# Mutational analysis of a nanobody against a Cytophagales plasmid stabilization protein

The binding site on the plasmid stabilization system protein from Cytophagales posed a mixed chemical problem. Its helices and an adjoining strand presented aromatic and aliphatic side chains among acidic and basic ones, so a nanobody had to cover nonpolar surface while accommodating charges of both signs. All structures and effects described here came from computational prediction, not measurement, and real binding may differ.

Target sequence: MNLIWEPDAKEDVRLIYAQLYDHSPALADDWSDELEKKVTTLLNFPEMGRLVPELQIRFIREVFVRRFRLVYQYQDNVVRVLAIRPMGRPLGKI

Starting nanobody: QVQLQESGGGLVQPGGSLRLSCAASGGNSDVFALSWVRQAPGEGREWVSSINLRDGSIFYADSVKGRFTIARDNVKNTLYLLMDSLKSDDTAVYYCAKALNFGGDLVFIHWGQGTQVTVSS

Co-folded model of the target and the binder:
Amino acid sequence: MNLIWEPDAKEDVRLIYAQLYDHSPALADDWSDELEKKVTTLLNFPEMGRLVPELQIRFIREVFVRRFRLVYQYQDNVVRVLAIRPMGRPLGKI
Amino acid sequence: QVQLQESGGGLVQPGGSLRLSCAASGGNSDVFALSWVRQAPGEGREWVSSINLRDGSIFYADSVKGRFTIARDNVKNTLYLLMDSLKSDDTAVYYCAKALNFGGDLVFIHWGQGTQVTVSS
Repeated sequence: MNLIWEPDAKEDVRLIYAQLYDHSPALADDWSDELEKKVTTLLNFPEMGRLVPELQIRFIREVFVRRFRLVYQYQDNVVRVLAIRPMGRPLGKI
Repeated sequence: QVQLQESGGGLVQPGGSLRLSCAASGGNSDVFALSWVRQAPGEGREWVSSINLRDGSIFYADSVKGRFTIARDNVKNTLYLLMDSLKSDDTAVYYCAKALNFGGDLVFIHWGQGTQVTVSS
């Protein structure tokens, strides 16, 4: 199983961490821990995420880390993390 | 709040040694890799070494293997970089950084201010 982080997804992590840190360093650290654990679980169960409703034809899936959507594609034994987006908003460009 | 503060840089002759220190504060999460990253004049940042807080595993860039040693004092919460057999290419500003580590992909979250290391004959 191969894991690939798109550069834009890595930037999403950095920006979300900074946003959470401004509210509480503990929240930012807790979210980061949950993100790491979720990614580890995802590598064992890559089809656990539901298909993203607006992108089903592209095999794009999501799991949740607190109030954020971890958006990924699973094909050919590769998990590709595409974006991390807040819940309750349109996904935007992937 | 400043989490990372480097010290120990300076001027040294080729073949010399230096020890860099980074006082790390804030955050108790073991999710981070504590890291050294350097930047030579006019170049991008180059990862040097990391230690994962969760399992203590240590990694080095090929360019420094066998010459540099990363170490951590958990009691003082201090990260060290012991640099031996220094070469002129090691001249750079050295940054202490916290990163999230996703299977070897690092996302740098916090940076120190940097400490200058100059290796000059």

Residues are numbered sequentially along each chain, not by an antibody scheme. All mutations were in the nanobody, and each variant was compared with the baseline, the best design up to that point.

## Phe108Gln

Phe108, in CDR3, only grazed target Arg14. Its replacement with glutamine was predicted to destabilize the complex severely. No reliable binding pose emerged, and so slight a contact did not explain the loss; the ring may instead have supported the shape of the loop.

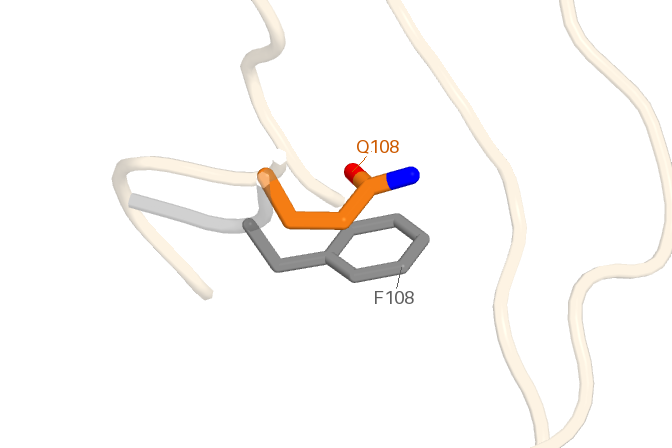
Phe108Gln, with the old side chain in gray and the new in orange; target residues, blue in close-ups, were too distant to be drawn. Only one of the repeated predictions is pictured each time, with dashes for its possible hydrogen bonds; the text counts only contacts that most of the models share.

## Asp30Ser + Val107Ile

Asp30, in CDR1, sat near the like charge of target Asp33, while Val107, in CDR3, rested against target Lys10 and Val13. Predicted affinity increased, and this variant became the baseline. Ser30 only brushed target Asp33, and Ile107 kept the valine's partners while also reaching target Trp5. Relief of repulsion and fuller nonpolar packing were both plausible causes, but neither was tested alone.

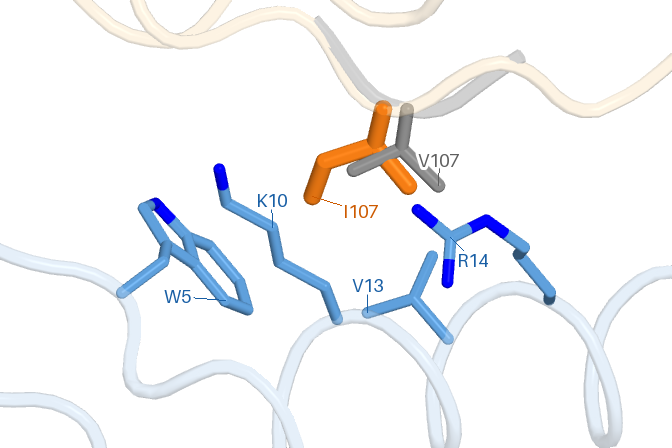
Val107Ile with target Trp5, Lys10, Val13 and Arg14.

## Asn28Ser

Asn28, in CDR1, made no consistent contact with the target. Serine left predicted affinity essentially unchanged and was not adopted. It found no steady partner either, suggesting that this position contributed little.

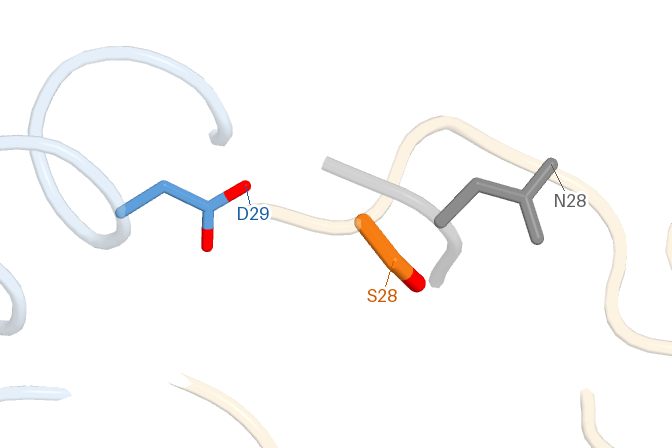
Asn28Ser with target Asp29.

## Leu100Ser

Leu100, in CDR3, lay against target Ser32. With serine in its place, predicted affinity decreased sharply, and leucine was retained. The nanobody could no longer be placed with confidence, perhaps because so small a side chain left a gap between loop and helix.

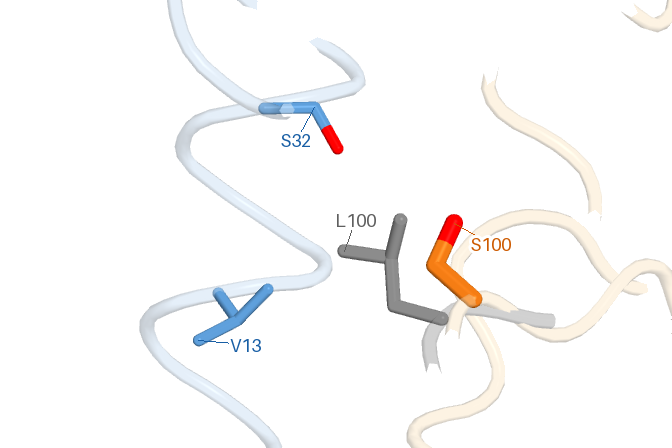
Leu100Ser with target Val13 and Ser32.

## Leu100His

The same leucine, in contact with target Ser32, was next changed to histidine. Predicted affinity held about level, so the baseline stood. His100 preserved the packing and added a hydrogen bond to that serine. Elsewhere, binder Ser29 gained a hydrogen bond to target Asp33, and binder Phe102 exchanged target Glu36 for Leu3. Position 100 apparently tolerated polarity if the side chain filled enough space.

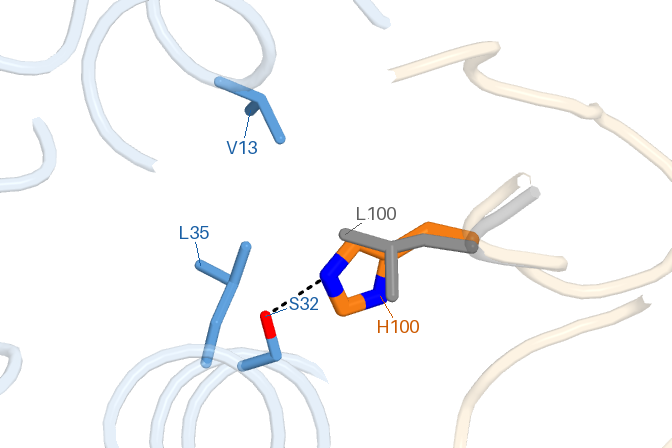
Leu100His with target Val13, Ser32 and Leu35.

## Asp105Trp

Asp105, in CDR3, formed a salt bridge with target Lys10 and touched target Trp5. Tryptophan here was predicted to destabilize the complex greatly and was discarded. It lost the salt bridge, but contacted target Leu3, Ile4, Trp5 and Lys10 and hydrogen-bonded to the Leu3 backbone. These contacts did not readily explain so large a decline; the indole may have been too bulky to fit without strain.

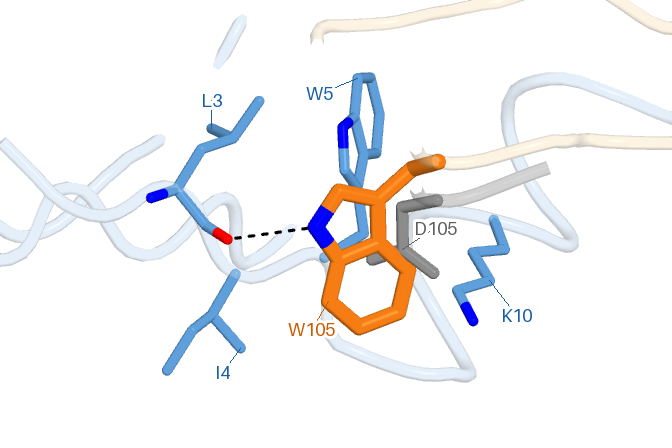
Asp105Trp with target Leu3, Ile4, Trp5 and Lys10.

## Ile109Val

Ile109, in CDR3, leaned on target Tyr17. Shortening it to valine was predicted to stabilize the complex, and the mutation was carried forward. Val109 still touched the tyrosine, and binder His110 gained a hydrogen bond to it, although binder Ile107 lost contact with target Trp5. The smaller side chain may have let its neighbor settle more favorably against the helix.

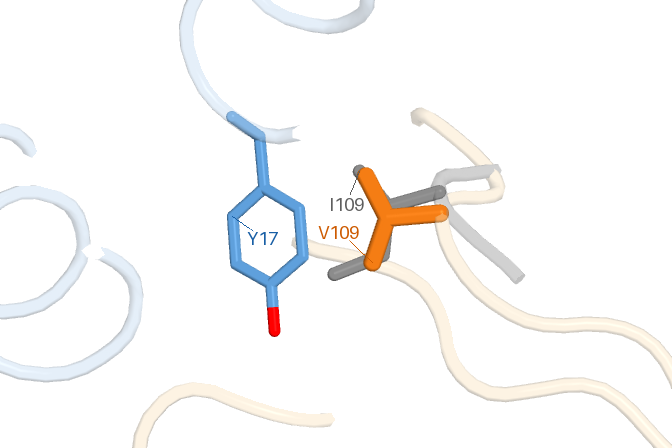
Ile109Val with target Tyr17.

## Ser30His

In this baseline, Ser30 of CDR1 had no lasting target contact. Histidine made no appreciable difference to predicted affinity, and serine stayed. His30 did hydrogen-bond to target Asp33, but such a bond may have offered little over interactions with water.

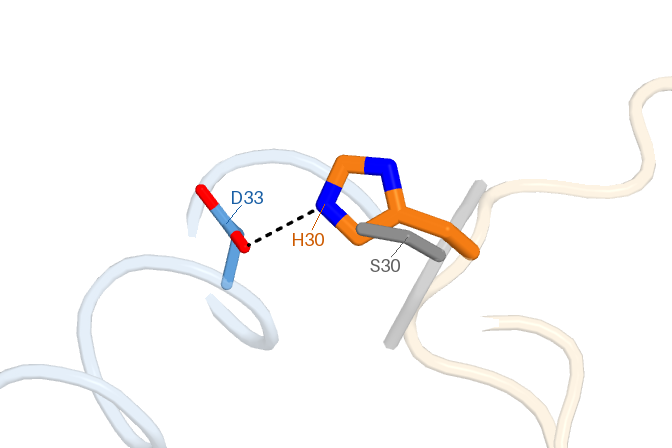
Ser30His with target Asp33.

## Phe32Met + Ile107Tyr

Phe32, in CDR1, touched target Tyr17 and Asp29, and Ile107, in CDR3, lay across target Lys10, Val13 and Arg14. A large decrease in predicted affinity followed the double mutation, which was dropped. No dependable pose was obtained. Loss of the ring at position 32, crowding by tyrosine at 107, or both could have been responsible.

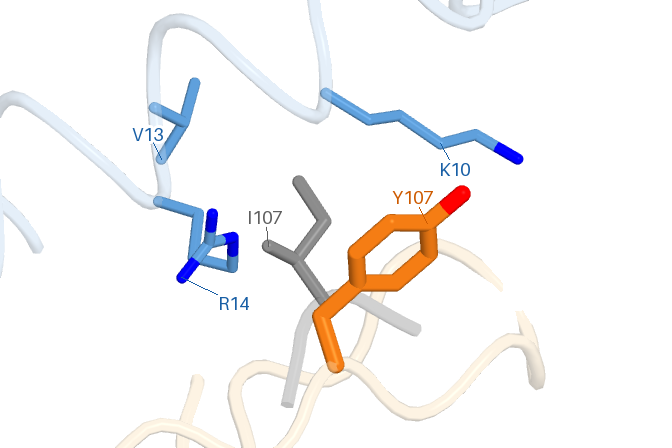
Ile107Tyr with target Lys10, Val13 and Arg14.

## Asp105His

Asp105 of CDR3 packed against target Trp5 and Lys10 and still paired with the lysine's charge. Histidine increased predicted affinity and entered the baseline. His105 hydrogen-bonded to the backbone of target Leu3 and rested on Leu3 and Trp5. Binder Leu100 also gained contact with target Tyr17, and binder Phe102 with target Val13, while binder Phe32 lost target Asp29.

The salt bridge thus appeared dispensable. Tryptophan had also bonded to this backbone, so the advantage of histidine probably lay in a compact ring that fitted against the strand.

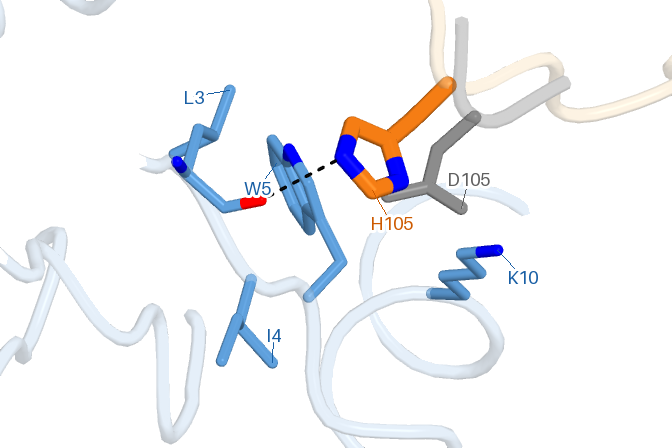
Asp105His with target Leu3, Ile4, Trp5 and Lys10.

## Val31Ile

Val31, in CDR1, contacted target Ser32 and Asp33. The isoleucine variant was predicted to be about as stable as the baseline and was not kept. Ile31 touched target Asp29 and Asp33, while at target Tyr21 a hydrogen bond from binder Gln3 replaced packing by binder Val2. These exchanges seemed to balance.

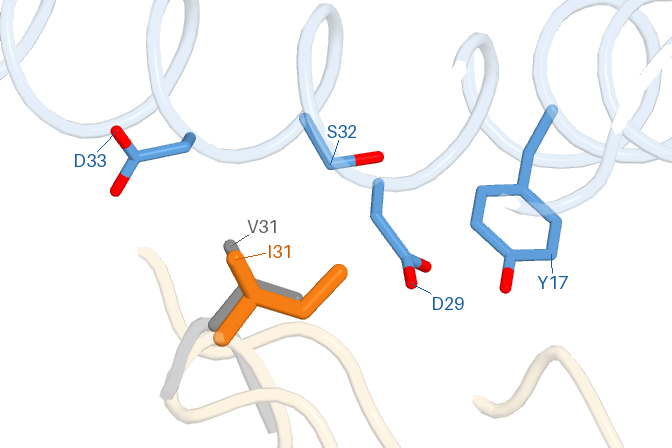
Val31Ile with target Tyr17, Asp29, Ser32 and Asp33.

## Leu100Met + His110Trp

Within CDR3, Leu100 touched target Tyr17 and Ser32, and His110 lay against target Tyr17 and Tyr21, hydrogen-bonding to the former. Together, the mutations were predicted to destabilize the complex strongly, and neither was retained. Met100 additionally reached target Val13, but Trp110 kept only the packing against target Tyr17. CDR1 contacts also shifted, and binder Arg54 lost its salt bridge to target Asp33. Loss of the histidine's interactions was a plausible cause, although the methionine may have contributed.

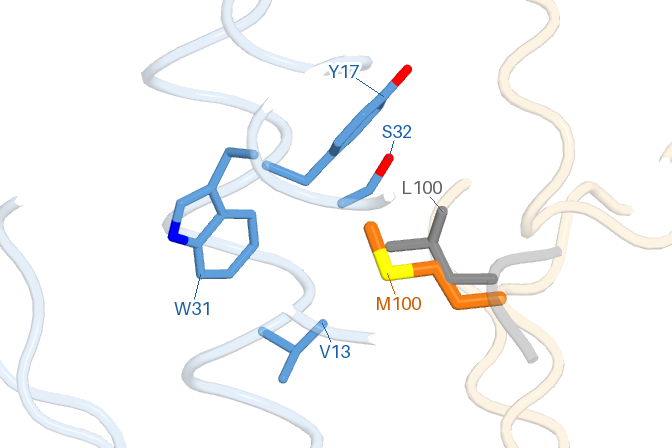
Leu100Met with target Val13, Tyr17, Trp31 and Ser32.

## Phe32Ala + Asn52Arg

Phe32 of CDR1 rested on target Tyr17, whereas Asn52, in CDR2, had no regular partner on the target. Predicted affinity decreased, leaving the baseline in place. Neither new residue engaged the target steadily. Binder Ser29 and Ser30 gained hydrogen bonds to target Ser32 and Asp33, respectively, but that aspartate lost its contacts with binder Val31 and Arg54. Removal of the aromatic ring may have been costly, though its effect was not separated from that of the arginine.

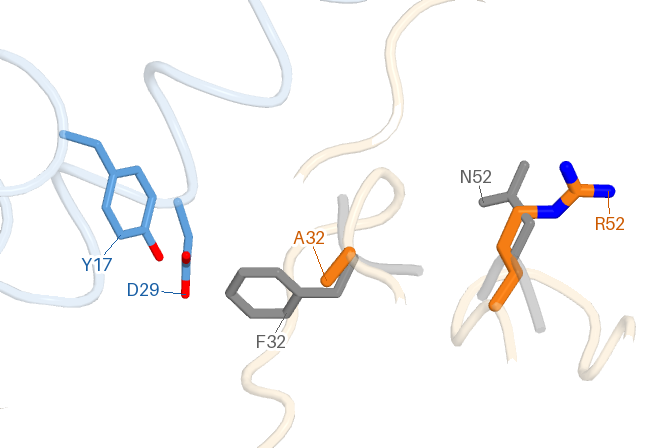
Phe32Ala + Asn52Arg with target Tyr17 and Asp29.

## Ser29Leu

Binder Ser29, in CDR1, sat against target Asp29. Leucine was predicted to destabilize the complex and was set aside. It kept the same partner, and new contacts joined binder Gln1 to target Tyr21 and binder Phe32 to target Asp29. A larger nonpolar group may have shielded the carboxylate from water without offering it a hydrogen bond.

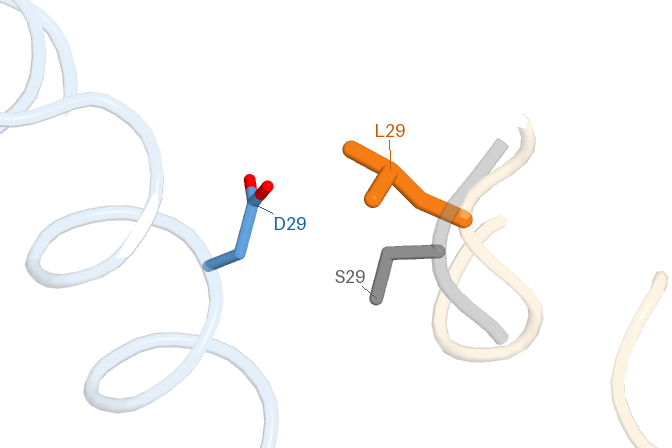
Ser29Leu with target Asp29.

## His105Arg

His105 of CDR3 lay on target Leu3 and Trp5 and bonded to the Leu3 backbone. Predicted affinity decreased with arginine, so histidine remained. Arg105 kept the backbone hydrogen bond but lost the packing. Among other shifts, binder Arg54 parted from target Asp33, and binder Leu100 from target Tyr17. The hydrogen bond alone appeared insufficient without a ring of suitable size.

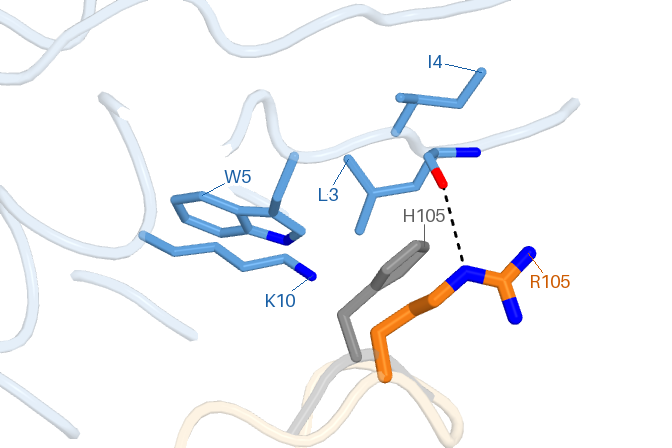
His105Arg with target Leu3, Ile4, Trp5 and Lys10.

## Arg54Lys + Val109Trp

Arg54, in CDR2, formed salt bridges with target Asp33 and Glu36, and Val109 of CDR3 touched target Tyr17. This variant showed a steep decrease in predicted affinity and was rejected. Lys54 paired only with target Glu36. Trp109 reached target Tyr17 and Tyr21, but binder His110 lost its hydrogen bond to Tyr17, and binder Leu100 lost target Ser32. Reduced charge pairing and crowding at position 109 were both possible causes, the latter consistent with the earlier gain from valine.

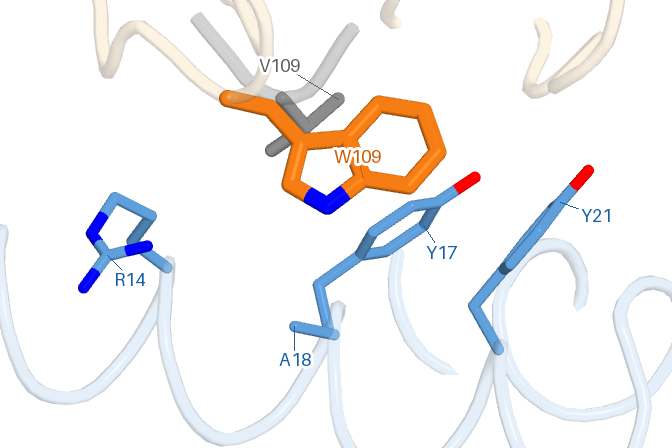
Val109Trp with target Arg14, Tyr17, Ala18 and Tyr21.

## Phe32Lys + Phe108Gln

Phe32 of CDR1 contacted target Tyr17, and Phe108 of CDR3 made only glancing contact with target Arg14. Replacing both was predicted to destabilize the complex severely, and the baseline was kept. Lys32 left the tyrosine for salt bridges with target Asp33 and Glu36, and the Gln108 backbone hydrogen-bonded to target Arg14. Binder Lys98 gained polar contacts with target Tyr17 and Asp29, while binder Val2, Ser29 and Val31 lost packing contacts. Because Phe108Gln alone had been very damaging in the starting design, the decline could not be assigned to the lysine.

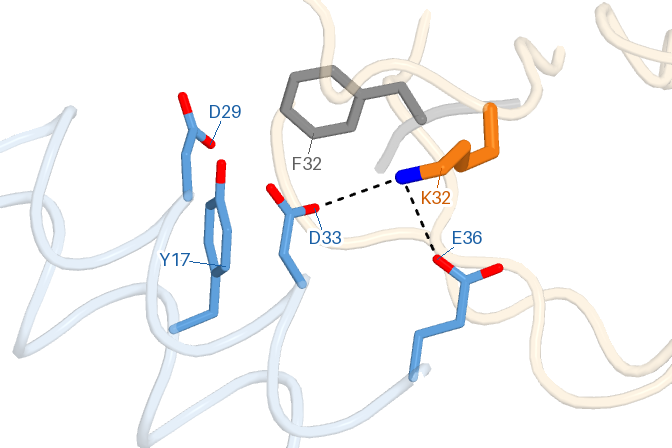
Phe32Lys with target Tyr17, Asp29, Asp33 and Glu36.

## Final design: Asp30Ser + Asp105His + Val107Ile + Ile109Val

The best design combined these four mutations. Its predicted affinity was far higher than that of the starting nanobody, and its interface was modelled with confidence.

Final sequence: QVQLQESGGGLVQPGGSLRLSCAASGGNSSVFALSWVRQAPGEGREWVSSINLRDGSIFYADSVKGRFTIARDNVKNTLYLLMDSLKSDDTAVYYCAKALNFGGHLIFVHWGQGTQVTVSS

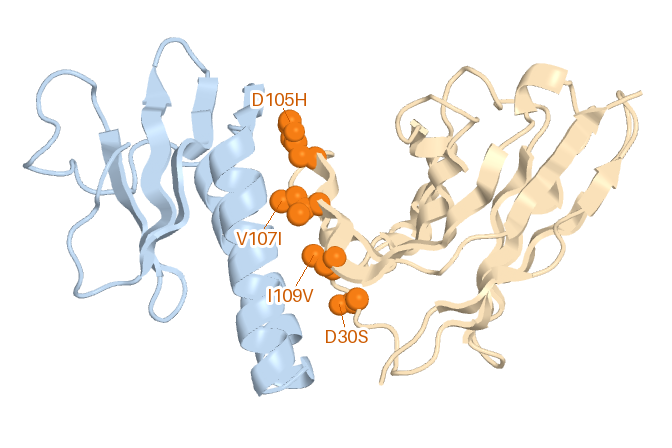
The final complex, with the target in pale blue, the nanobody in pale orange and the side chains that differ from the start as orange spheres.

## What the predictions favored at this site

CDR3 carried most of the modelled interface. Its Phe102, which was never varied, contacted target Trp5, Val13, Leu35 and Glu36, and its Ile107 covered target Lys10, Val13 and Arg14. At binder position 105, the predictions favored histidine, a compact ring that both packed against the strand and bonded to its backbone, over aspartate, arginine or tryptophan.

Around target Tyr17, the favored binder had an aromatic Phe32, a medium-sized leucine at 100 (histidine was tolerated), a small Val109 and a hydrogen-bonding His110. Along the acidic helix, it had small, neutral serines at 29 and 30, a branched aliphatic residue at 31, and Arg54 bridging target Asp33 and Glu36.

The predictions disfavored leucine at binder position 29, serine at 100, and glutamine in place of Phe108, even though that ring scarcely met the target. Paired mutations argued more tentatively against an acid at 30, loss of Phe32 or Arg54, and larger aromatic residues at 107, 109 and 110. Overall, the predictions favored side chains sized to their surroundings, and extra hydrogen bonds or salt bridges did not reliably increase predicted affinity.